Reading an antibody interface on a C-type lysozyme inhibitor domain-containing protein

The starting design is an antibody Fv, a heavy-chain variable domain (HC) paired with a light-chain variable domain (LC). Its target is a C-type lysozyme inhibitor domain-containing protein from Catellatospora. No binding has been measured here: every structure and every effect below is a computed prediction. Residues are numbered sequentially along each chain as shown.

Target sequence: MPTTEPVIADRLMLVSMLTVGDYAIELSETVMVRPGQRHWVEGSTFYVQSPDGRTRAVDGSAYPICRR
Starting design, HC then LC: VH: QVQLQESGPGLVKPSETLSLTCTVSGFSISSSRWSWIRQPPGKGLEWIGYIKGSKTINFHSPLKSRVTISVDTSKNQFSLKLSSVTAADTAVYYCAKADKVPRRRLSLQLKIAYWGQGTLVTVSS VL: DIQMTQSPSSLSASVGDRVTITCRASENIGYALAWYQQKQGKAPKLLLYAADRLADGVPSRFSGSGSGTDYTLTISSLQPEDFATYFCQHLYETPYTFGQGTKLEIK

Backbone model:
């Protein structure tokens, strides 16, 4: 069960896909991450948390990365 | 066949800690999201928080500074502690199971289909 | 926090009537909306989730619609067992707040 360390965004980000280990995770929608928000992945789910604790979870689909 | 049952004291004194346990049968507590919701008598529903799996992952409600949710996997139970209670904390407390639903066009889709019967907790001197 | 406002707060209707209850979110909640029925002294029962998906065992006279901030629960032909209080809830981001409820009384 892969879990990434929480990261505090220092810039505005638009996230629709990301890499965790040997997997690509395609999010069910593009997620805006604003400066100061904390974000991480657990399994295929992307989490975004505001400093006040409000938390959004965005589902994704995990695919093995092809290196060819 | 999933069943949830709340248990704990029905009377709590002001300034003390409200402590409730939800016993889960028919499903392992190490999977899914396990929630607490409350309802003051004659009033609406208030979502308190949830915990996911065996990890202590607290997602805060408006009560966040006073709420602790924990899990005991050996007993298949999860618990609520609400500190420094007042009369405003008098309510029926429900435990519930939140599950993912596959819906790819939007963010994480959840449903809360399994609820305990509720237990009234009265905060009174 | 995202606030959910239901209307009306209460209504009376007769068996066979078409009933509509609305729920407005203070922000776009992206179809992350559930509807519940609660009878007095009982736990809430899930009716609809993801705005328009019928929960298992719920009669087809219940339907949901809406998008963005505005959502609607419809009962196409009211039955005597539909006398209850109805709640909406968003599940877009924590805290997953409920509407204040709509009490449906049968005339």
């Amino acid at each position: 069960m892969p879990t990434t360390e929480p990261v505090i965004a220092d810039r505005l980000m638009l996230v629709s896909m990301l890499t965790v280990g040997d997997y690509a995770i395609e999010l069910s929608e593009t997620v805006m991450v604003r400066p100061g928000q904390r974000h991480w992945v657990e399994g295929s789910t992307f989490y975004v948390q505001s400093p006040d604790g409000r938390t959004r979870a965005v589902d994704g689909s995990a695919y093995p990365i092809c290196r060819r | 066949q999933v069943q949830l049952q709340e248990s704990g004291p029905g009377l709590v004194k002001p300034s003390e800690t409200l402590s409730l346990t939800c016993t889960v049968s028919g499903f392992s507590i190490s999977s899914s999201r396990w929630s607490w919701i409350r309802q003051p008598p004659g009033k609406g529903l208030e979502w308190i928080g949830y915990i996911k799996g065996s990890k202590t992952i607290n997602f805060h409600s408006p009560l966040k500074s006073r709420v602790t949710i924990s899990v005991d996997t050996s007993k298949n139970q999860f618990s609520l502690k609400l500190s420094s209670v007042t009369a405003a904390d008098t309510a029926v407390y429900y435990c519930a199971k939140a599950d993912k639903v596959p819906r790819r066009r939007l963010s994480l889709q959840l449903k809360i289909a399994y609820w305990g019967q509720g237990t009234l907790v009265t905060v009174s001197s | 926090d995202i606030q959910m406002t239901q209307s009306p707060s209460s209504l009376s209707a007769s068996v066979g009537d078409r009933v509509t209850i609305t729920c407005r979110a203070s922000e776009n909640i992206g179809y992350a909306l559930a509807w519940y029925q609660q009878k007095q002294g009982k736990a809430p029962k899930l009716l609809l989730y993801a705005a328009d998906r019928l929960a298992d065992g719920v009669p087809s006279r219940f339907s949901g619609s809406g998008s963005g901030t505005d959502y609607t629960l419809t009962i196409s032909s009211l039955q005597p067992e539909d006398f209850a209080t109805y709640f909406c809830q968003h599940l877009y981001e924590t805290p997953y707040t409920f509407g204040q409820g709509t009490k449906l009384e049968i005339k």

In the predicted complex, both chains sit on a target surface built largely from strands and rich in charged and polar residues. From HC, R33 in CDR-H1 hydrogen-bonds to target Y47, K52 in CDR-H2 forms a salt bridge with target E42, and F59 in CDR-H2 rests against target T55. In CDR-H3, K100 pairs with the acidic target D59, and L108 lies against the same residue. LC contributes three neighbors from CDR-L3: Y92 hydrogen-bonds to and stacks against target R56, E93 forms a salt bridge with target R54, and T94 hydrogen-bonds to target T55 through both its backbone and its side chain. This design is the first template; a variant replaces it only if predicted to bind better.

1. Would the LC E93I variant be preferred over the template for engaging the target? No, the template is predicted to bind better. In the template, E93 in CDR-L3 forms a salt bridge with target R54 and packs against target R56. The model cannot place the variant reliably, so I93 has no contacts to read. A likely reason is that isoleucine has no charge to offer the two arginines. The template stays.

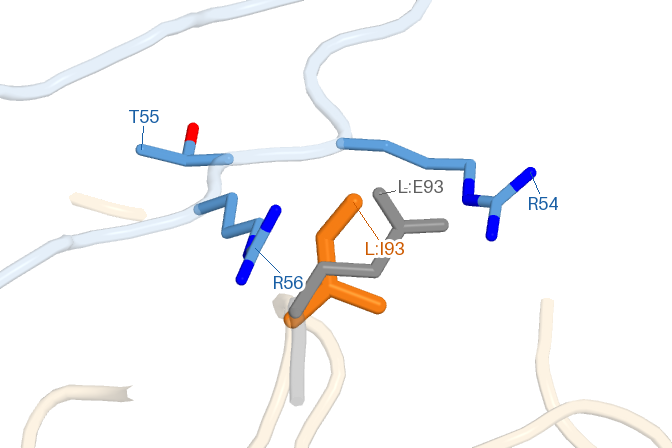
Close-up of LC E93I, with the old side chain in gray, the new one in orange and target R54, T55 and R56 in blue. Each close-up shows one of several predicted models, with close polar atoms joined by dashes; only those that persist from model to model count as bonds in the text.

2. Is the LC Y92D variant predicted to strengthen or weaken binding to the target? It is predicted to weaken it by a large margin. Y92, also in CDR-L3, hydrogen-bonds to target R56 and packs on it; for D92 the model gives no dependable placement. Aspartate carries a charge opposite to arginine's, yet it lacks the tyrosine's broad aromatic ring, and that loss may matter more here. The template is unchanged.

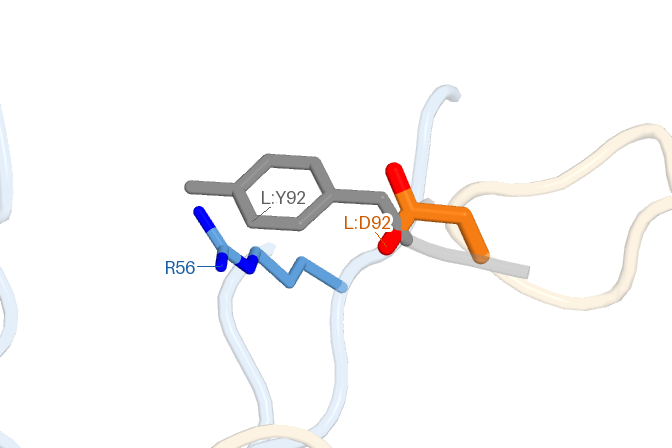
Close-up of LC Y92D beside target R56.

3. Pick the right word for the binding of the variant with HC R105F, L106I and S107L: stronger or weaker? Weaker, and by a lot, according to the prediction. All three mutations sit in CDR-H3. In the template R105 has no lasting contact, L106 only grazes target S28 and E29, and S107 lightly touches target E29 and R56. The variant's pose is too uncertain to interpret. Extra greasy bulk beside charged target residues may be a poor match, but the mutations come together and none can be singled out. The template stands.

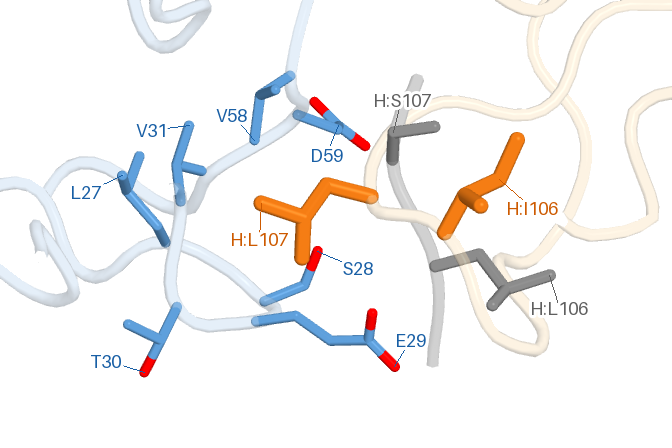
Close-up of HC S107L and L106I, with target L27, S28, E29, T30, V31, V58 and D59.

4. Would the HC R33Q variant be preferred over the template? Neither is; predicted binding is about equal. R33 in CDR-H1 hydrogen-bonds to target Y47, and Q33 keeps no stable contact there. Elsewhere, HC H60 now packs on target G53. The lost hydrogen bond is perhaps worth little, or the new contact offsets it. With no gain, R33 remains in the template.

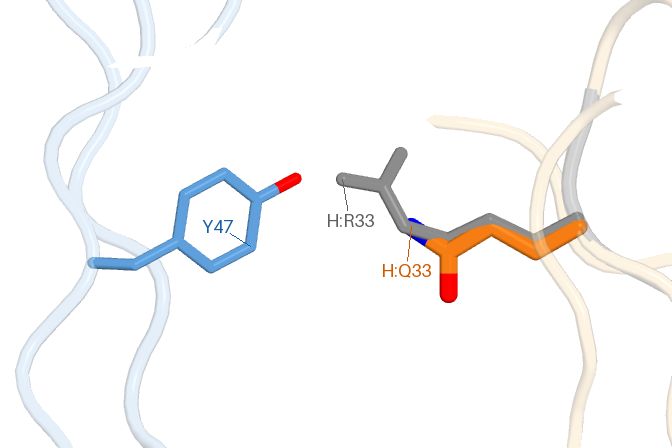
Close-up of HC R33Q beside target Y47.

5. Does combining HC Y50L, HC L108I and LC T94R strengthen or weaken predicted binding? It weakens it greatly. Y50 in CDR-H2 brushes target Y47, L108 in CDR-H3 packs on target D59, and T94 in CDR-L3 holds target T55 with its backbone and side-chain hydrogen bonds. None of the replacements can be placed with confidence. Swapping a small hydroxyl-bearing threonine for a long, charged arginine is a plausible source of trouble, but this variant cannot separate it from the other two mutations. The template is kept.

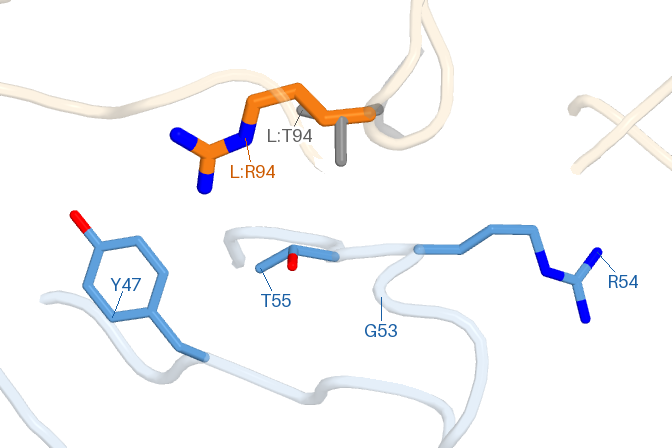
Close-up of LC T94R, with target Y47, G53, R54 and T55.

6. Stronger or weaker: which word fits the predicted binding of the HC R104Q variant? Neither; the two are about equal. R104 lies in CDR-H3 but makes no lasting contact with the target, and Q104 makes none either. Exchanging one side chain without a partner for another plausibly changes little. R104 stays in the template.

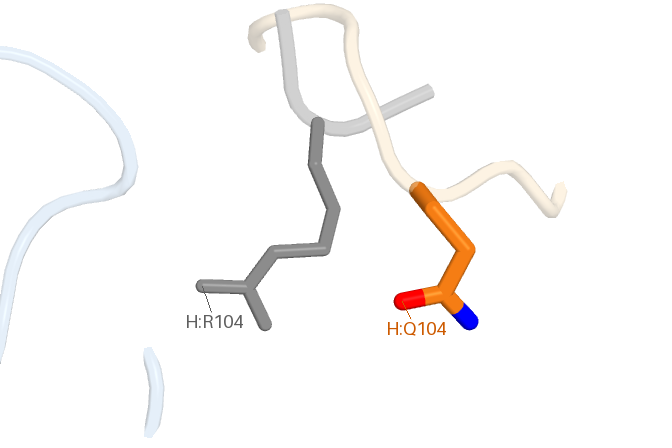
Close-up of HC R104Q, with the old binder laid onto the new pose; no target residue is close enough to be drawn.

7. Would the HC Y50F variant be chosen over the template? No, the template is predicted to bind better. The mutation removes only a hydroxyl group from a CDR-H2 residue that lightly touches target Y47. The variant's pose is not dependable, and so slight a starting contact does not explain the loss. Y50 is retained.

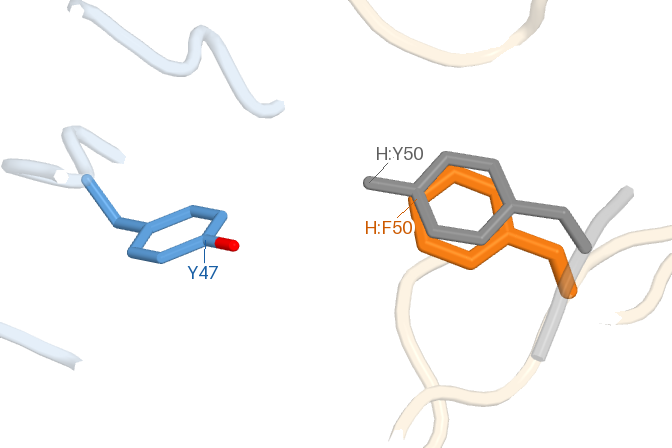
Close-up of HC Y50F beside target Y47.

8. Is the variant carrying HC L106I, LC E93D and LC T94V predicted to strengthen or weaken binding? To weaken it, and by a wide margin. L106 barely meets target S28 and E29, while E93 and T94 hold target R54, R56 and T55. The model finds no trustworthy position for the new side chains. D93 keeps the negative charge on a shorter side chain, and V94 gives up the threonine's hydroxyl; either could hurt, but the result belongs to the set. The template remains as it was.

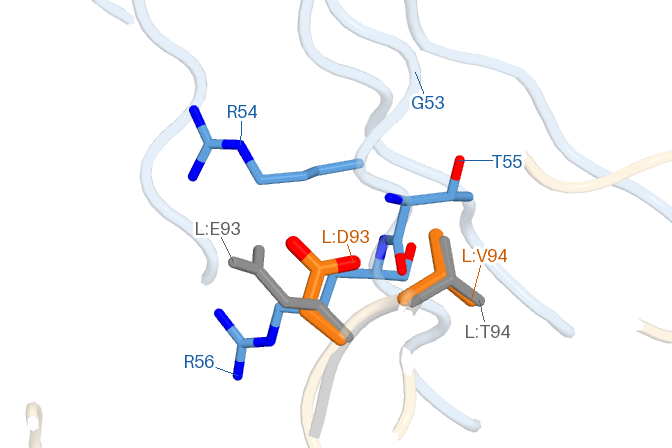
Close-up of LC E93D and T94V, with the variant laid onto the earlier design's pose and target G53, R54, T55 and R56 drawn.

9. Pick the right word for the LC T94E variant: stronger or weaker? Much weaker, the prediction says. Here T94 changes alone. The threonine makes a backbone-to-backbone hydrogen bond with target T55, and its side chain adds another to that residue's backbone. E94 has no reliable placement. A larger, charged side chain probably fits poorly where a small polar one sat. T94 stays.

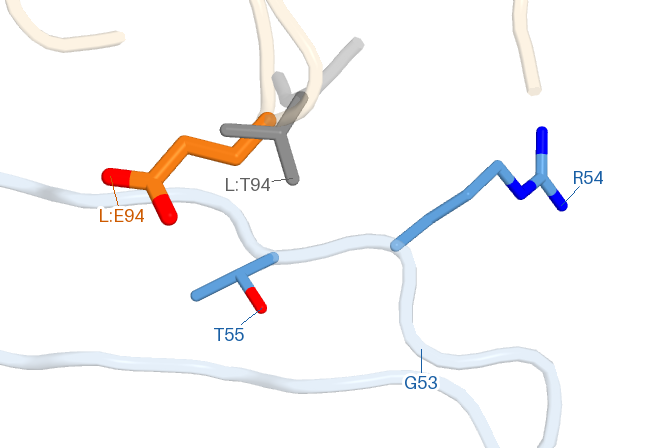
Close-up of LC T94E, with target G53, R54 and T55.

10. Would the variant with HC R104L, L106A and L108F be preferred over the template? Yes, it is predicted to bind far better. F108 leaves target D59 and packs on target T45 and A57 instead. A106 loses the faint touch that L106 had, and L104, like R104, has no stable contact. The unmutated HC S107 now hydrogen-bonds to target E29 and R56, and its backbone does so to target S28. An aromatic side chain on a small hydrophobic patch, with a trimmed neighbor, may let the loop settle closer, though the three mutations are not separated. All three are carried into the new template.

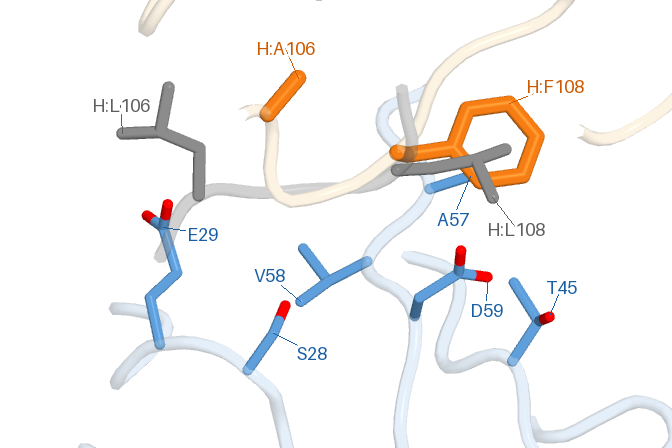
Close-up of HC L108F and L106A, with target S28, E29, T45, A57, V58 and D59.

11. Do HC N58L, LC E93A and LC T94N together strengthen or weaken predicted binding? They weaken it greatly. In the template N58, in CDR-H2, hydrogen-bonds to and packs on target T55; E93 pairs with target R54; T94 bonds to target T55. The variant's pose cannot be trusted. L58 and A93 both give up polar or charged groups facing polar partners, a likely cost, but no single mutation can be blamed. The template holds.

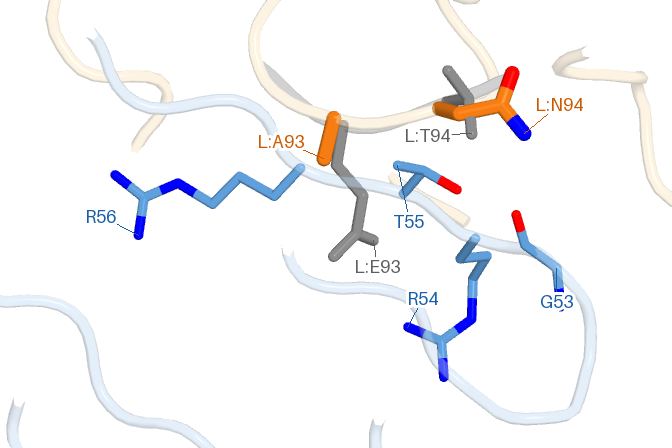
Close-up of LC E93A and T94N, with the variant laid onto the earlier design's pose and target G53, R54, T55 and R56 drawn.

12. Stronger or weaker: which describes the LC T94K variant? Much weaker, by prediction. T94 still makes its paired hydrogen bonds with target T55, and K94 cannot be placed confidently. Glutamate failed here alone, and now lysine does too, so the sign of the charge is probably not the issue; size and charge in place of a compact hydroxyl more likely are. T94 remains.

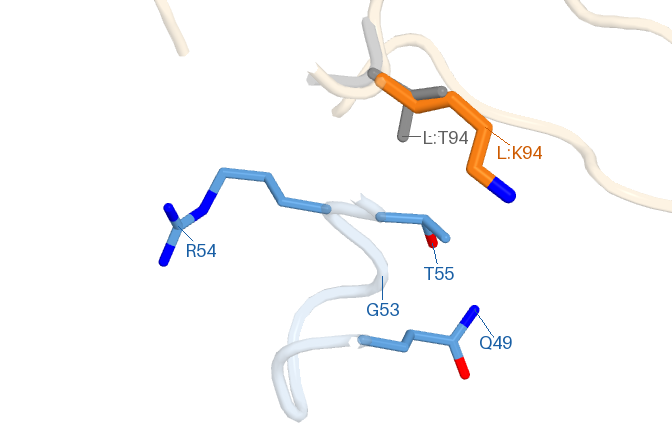
Close-up of LC T94K, with the variant laid onto the earlier design's pose and target Q49, G53, R54 and T55 drawn.

13. Would the variant with HC S107E, LC Y92A and LC T94S be preferred over the template? No, the template is predicted to bind better. The binder adopts a different pose: E107 packs on target L14, A92 on target M32, and S94 only skims target E29. Gone are S107's hydrogen bonds to target S28, E29, R56 and D59, along with the light-chain contacts to target R56 and T55. Smaller or differently charged side chains may no longer hold the original pose, but the mutations' shares are unknown. The template is unchanged.

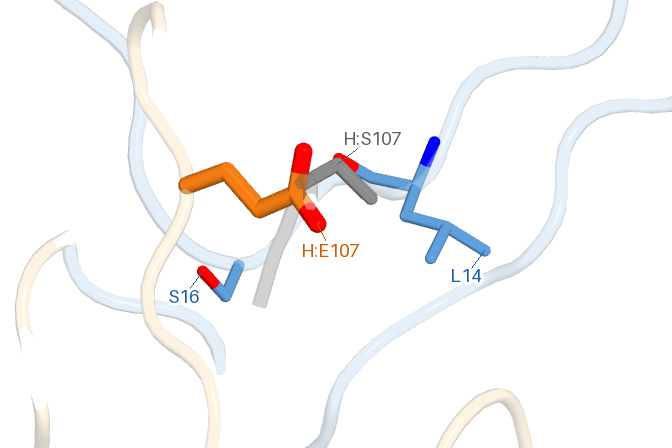
Close-up of HC S107E, with the old binder laid onto the new pose and target L14 and S16 drawn.

14. Is the variant with HC Y50F, I57T and S107Q predicted to strengthen or weaken binding? To weaken it by a large margin. F50 and T57 lose the light touches that Y50 and I57 had with target Y47 and E42, and Q107 merely grazes target D59. The backbone of A106 now bonds to target S28, while F108 moves onto target D59. These gains apparently do not make up for S107's lost hydrogen bonds, though three mutations share the result. The template stays.

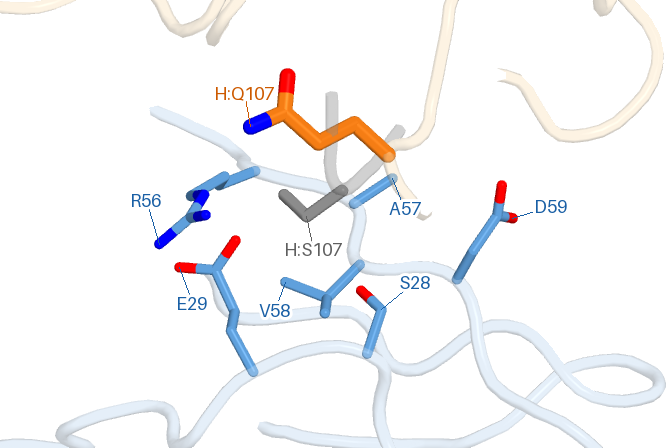
Close-up of HC S107Q, with target S28, E29, R56, A57, V58 and D59.

15. Pick the right word for the variant with HC R103H, LC Y92M and LC T94V: stronger or weaker? Much weaker, as predicted. R103 in CDR-H3 only brushes target S28 and S61, while Y92 and T94 anchor to target R56 and T55. No new contact can be read with confidence. Methionine lacks an aromatic ring and valine a hydroxyl, so both may serve these partners less well, but the mutations are not separated. The template is kept.

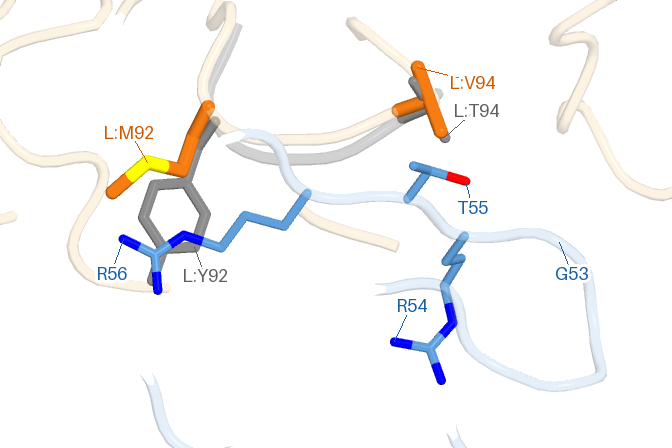
Close-up of LC Y92M and T94V, with the variant laid onto the earlier design's pose and target G53, R54, T55 and R56 drawn.

16. Would the HC S107Q variant, with no other mutation, be chosen over the template? No, the template is predicted to bind better. Q107 only skims target S28 and D59, losing the hydrogen bonds S107 makes to target E29 and R56. The backbone of A106 bonds to target S28, and F108 shifts onto target V58 and D59. Glutamine is polar too, so its greater size is the likelier problem. S107 stays.

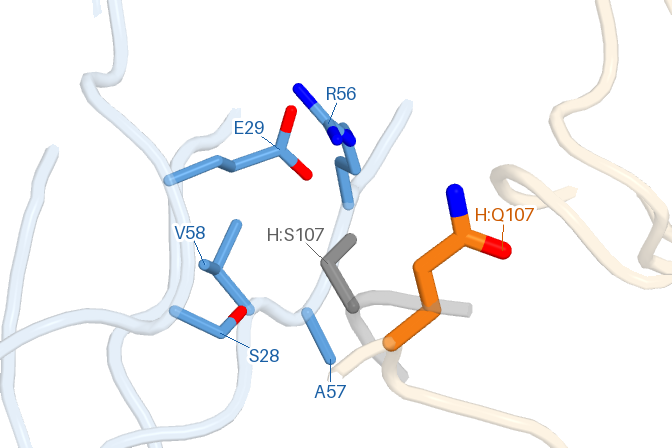
Close-up of HC S107Q, with target S28, E29, R56, A57 and V58.

17. Is the HC K100H variant predicted to strengthen or weaken binding? To strengthen it. K100, in CDR-H3, forms a salt bridge with target D59; H100 hydrogen-bonds to that residue and packs on it. Histidine's aromatic ring may supply useful contact surface along with its polar interaction. H100 joins L104, A106 and F108 in the new template.

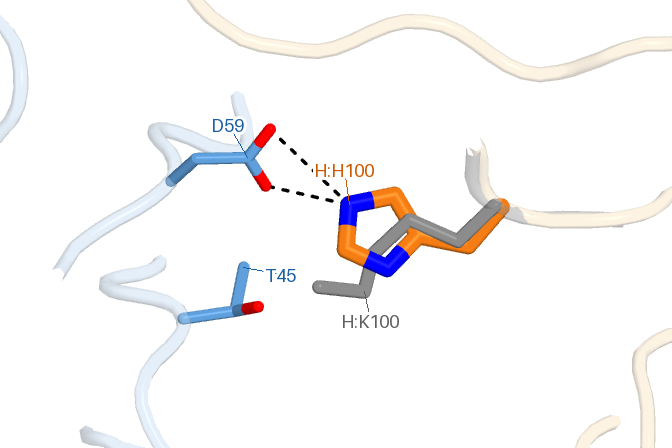
Close-up of HC K100H, with target T45 and D59.

18. Stronger or weaker: which word suits the variant with HC R33W, H100K and S107E? Much weaker, by prediction. W33 keeps a hydrogen bond to target Y47, and K100 restores the salt bridge with target D59, but E107 has no stable contact. The pose shifts, with HC I57 now packing on target W40 and Y47 and F108 on target V58. A negative E107 near the negative target E29 is a plausible problem, though the three mutations act together. The template survives.

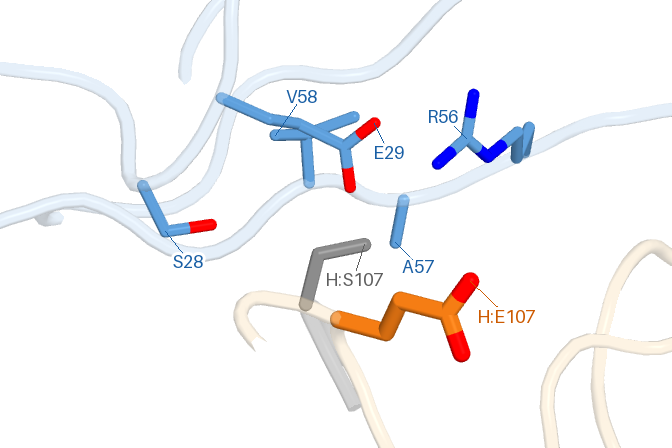
Close-up of HC S107E, with target S28, E29, R56, A57 and V58.

The overall best is therefore the variant from paragraph 17, with HC K100H, R104L, L106A and L108F relative to the start. It is predicted to bind far better than the starting design.

Final design, HC then LC: VH: QVQLQESGPGLVKPSETLSLTCTVSGFSISSSRWSWIRQPPGKGLEWIGYIKGSKTINFHSPLKSRVTISVDTSKNQFSLKLSSVTAADTAVYYCAKADHVPRLRASFQLKIAYWGQGTLVTVSS VL: DIQMTQSPSSLSASVGDRVTITCRASENIGYALAWYQQKQGKAPKLLLYAADRLADGVPSRFSGSGSGTDYTLTISSLQPEDFATYFCQHLYETPYTFGQGTKLEIK

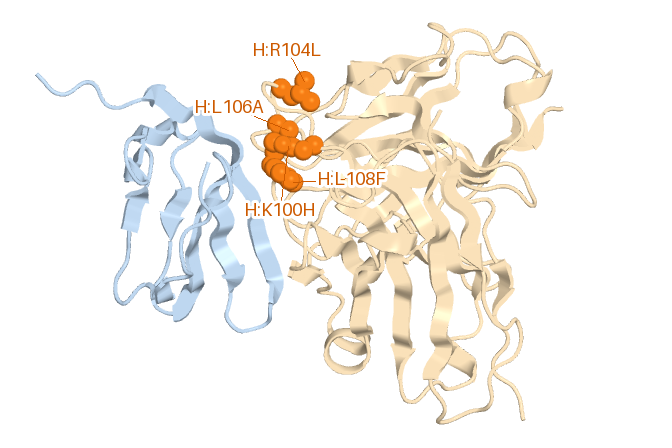
The whole final complex, with the target in pale blue, the binder in pale orange and the side chains that differ from the start as orange spheres.

What does this target want from a binder? The predictions favor a light chain that keeps three neighbors in CDR-L3. Position 92 favors an aromatic side chain that can also hydrogen-bond, for target R56. Position 93 favors an acidic one long enough to reach target R54; isoleucine alone is predicted to be worse, while aspartate and alanine were tried only in company. Position 94 favors a small threonine for target T55, and either charge there is predicted to be costly.

On the heavy chain, position 107 favors a small serine near target E29 and R56. Glutamine alone is predicted to weaken binding, and leucine and glutamate appear only in losing combinations. Position 108 seems to suit phenylalanine against target T45 and A57, but that gain came together with L104 and A106. Position 100 favors histidine over lysine for target D59. Y50 is better left as tyrosine, for reasons the contacts do not show, whereas R33 tolerates glutamine and R104 accepts it as well. K52 and F59 face target E42 and T55 in the model, but no variant tests them. Above all, the predictions advise against trading compact polar or well-paired side chains for bulky, greasy or mismatched ones on this charged surface.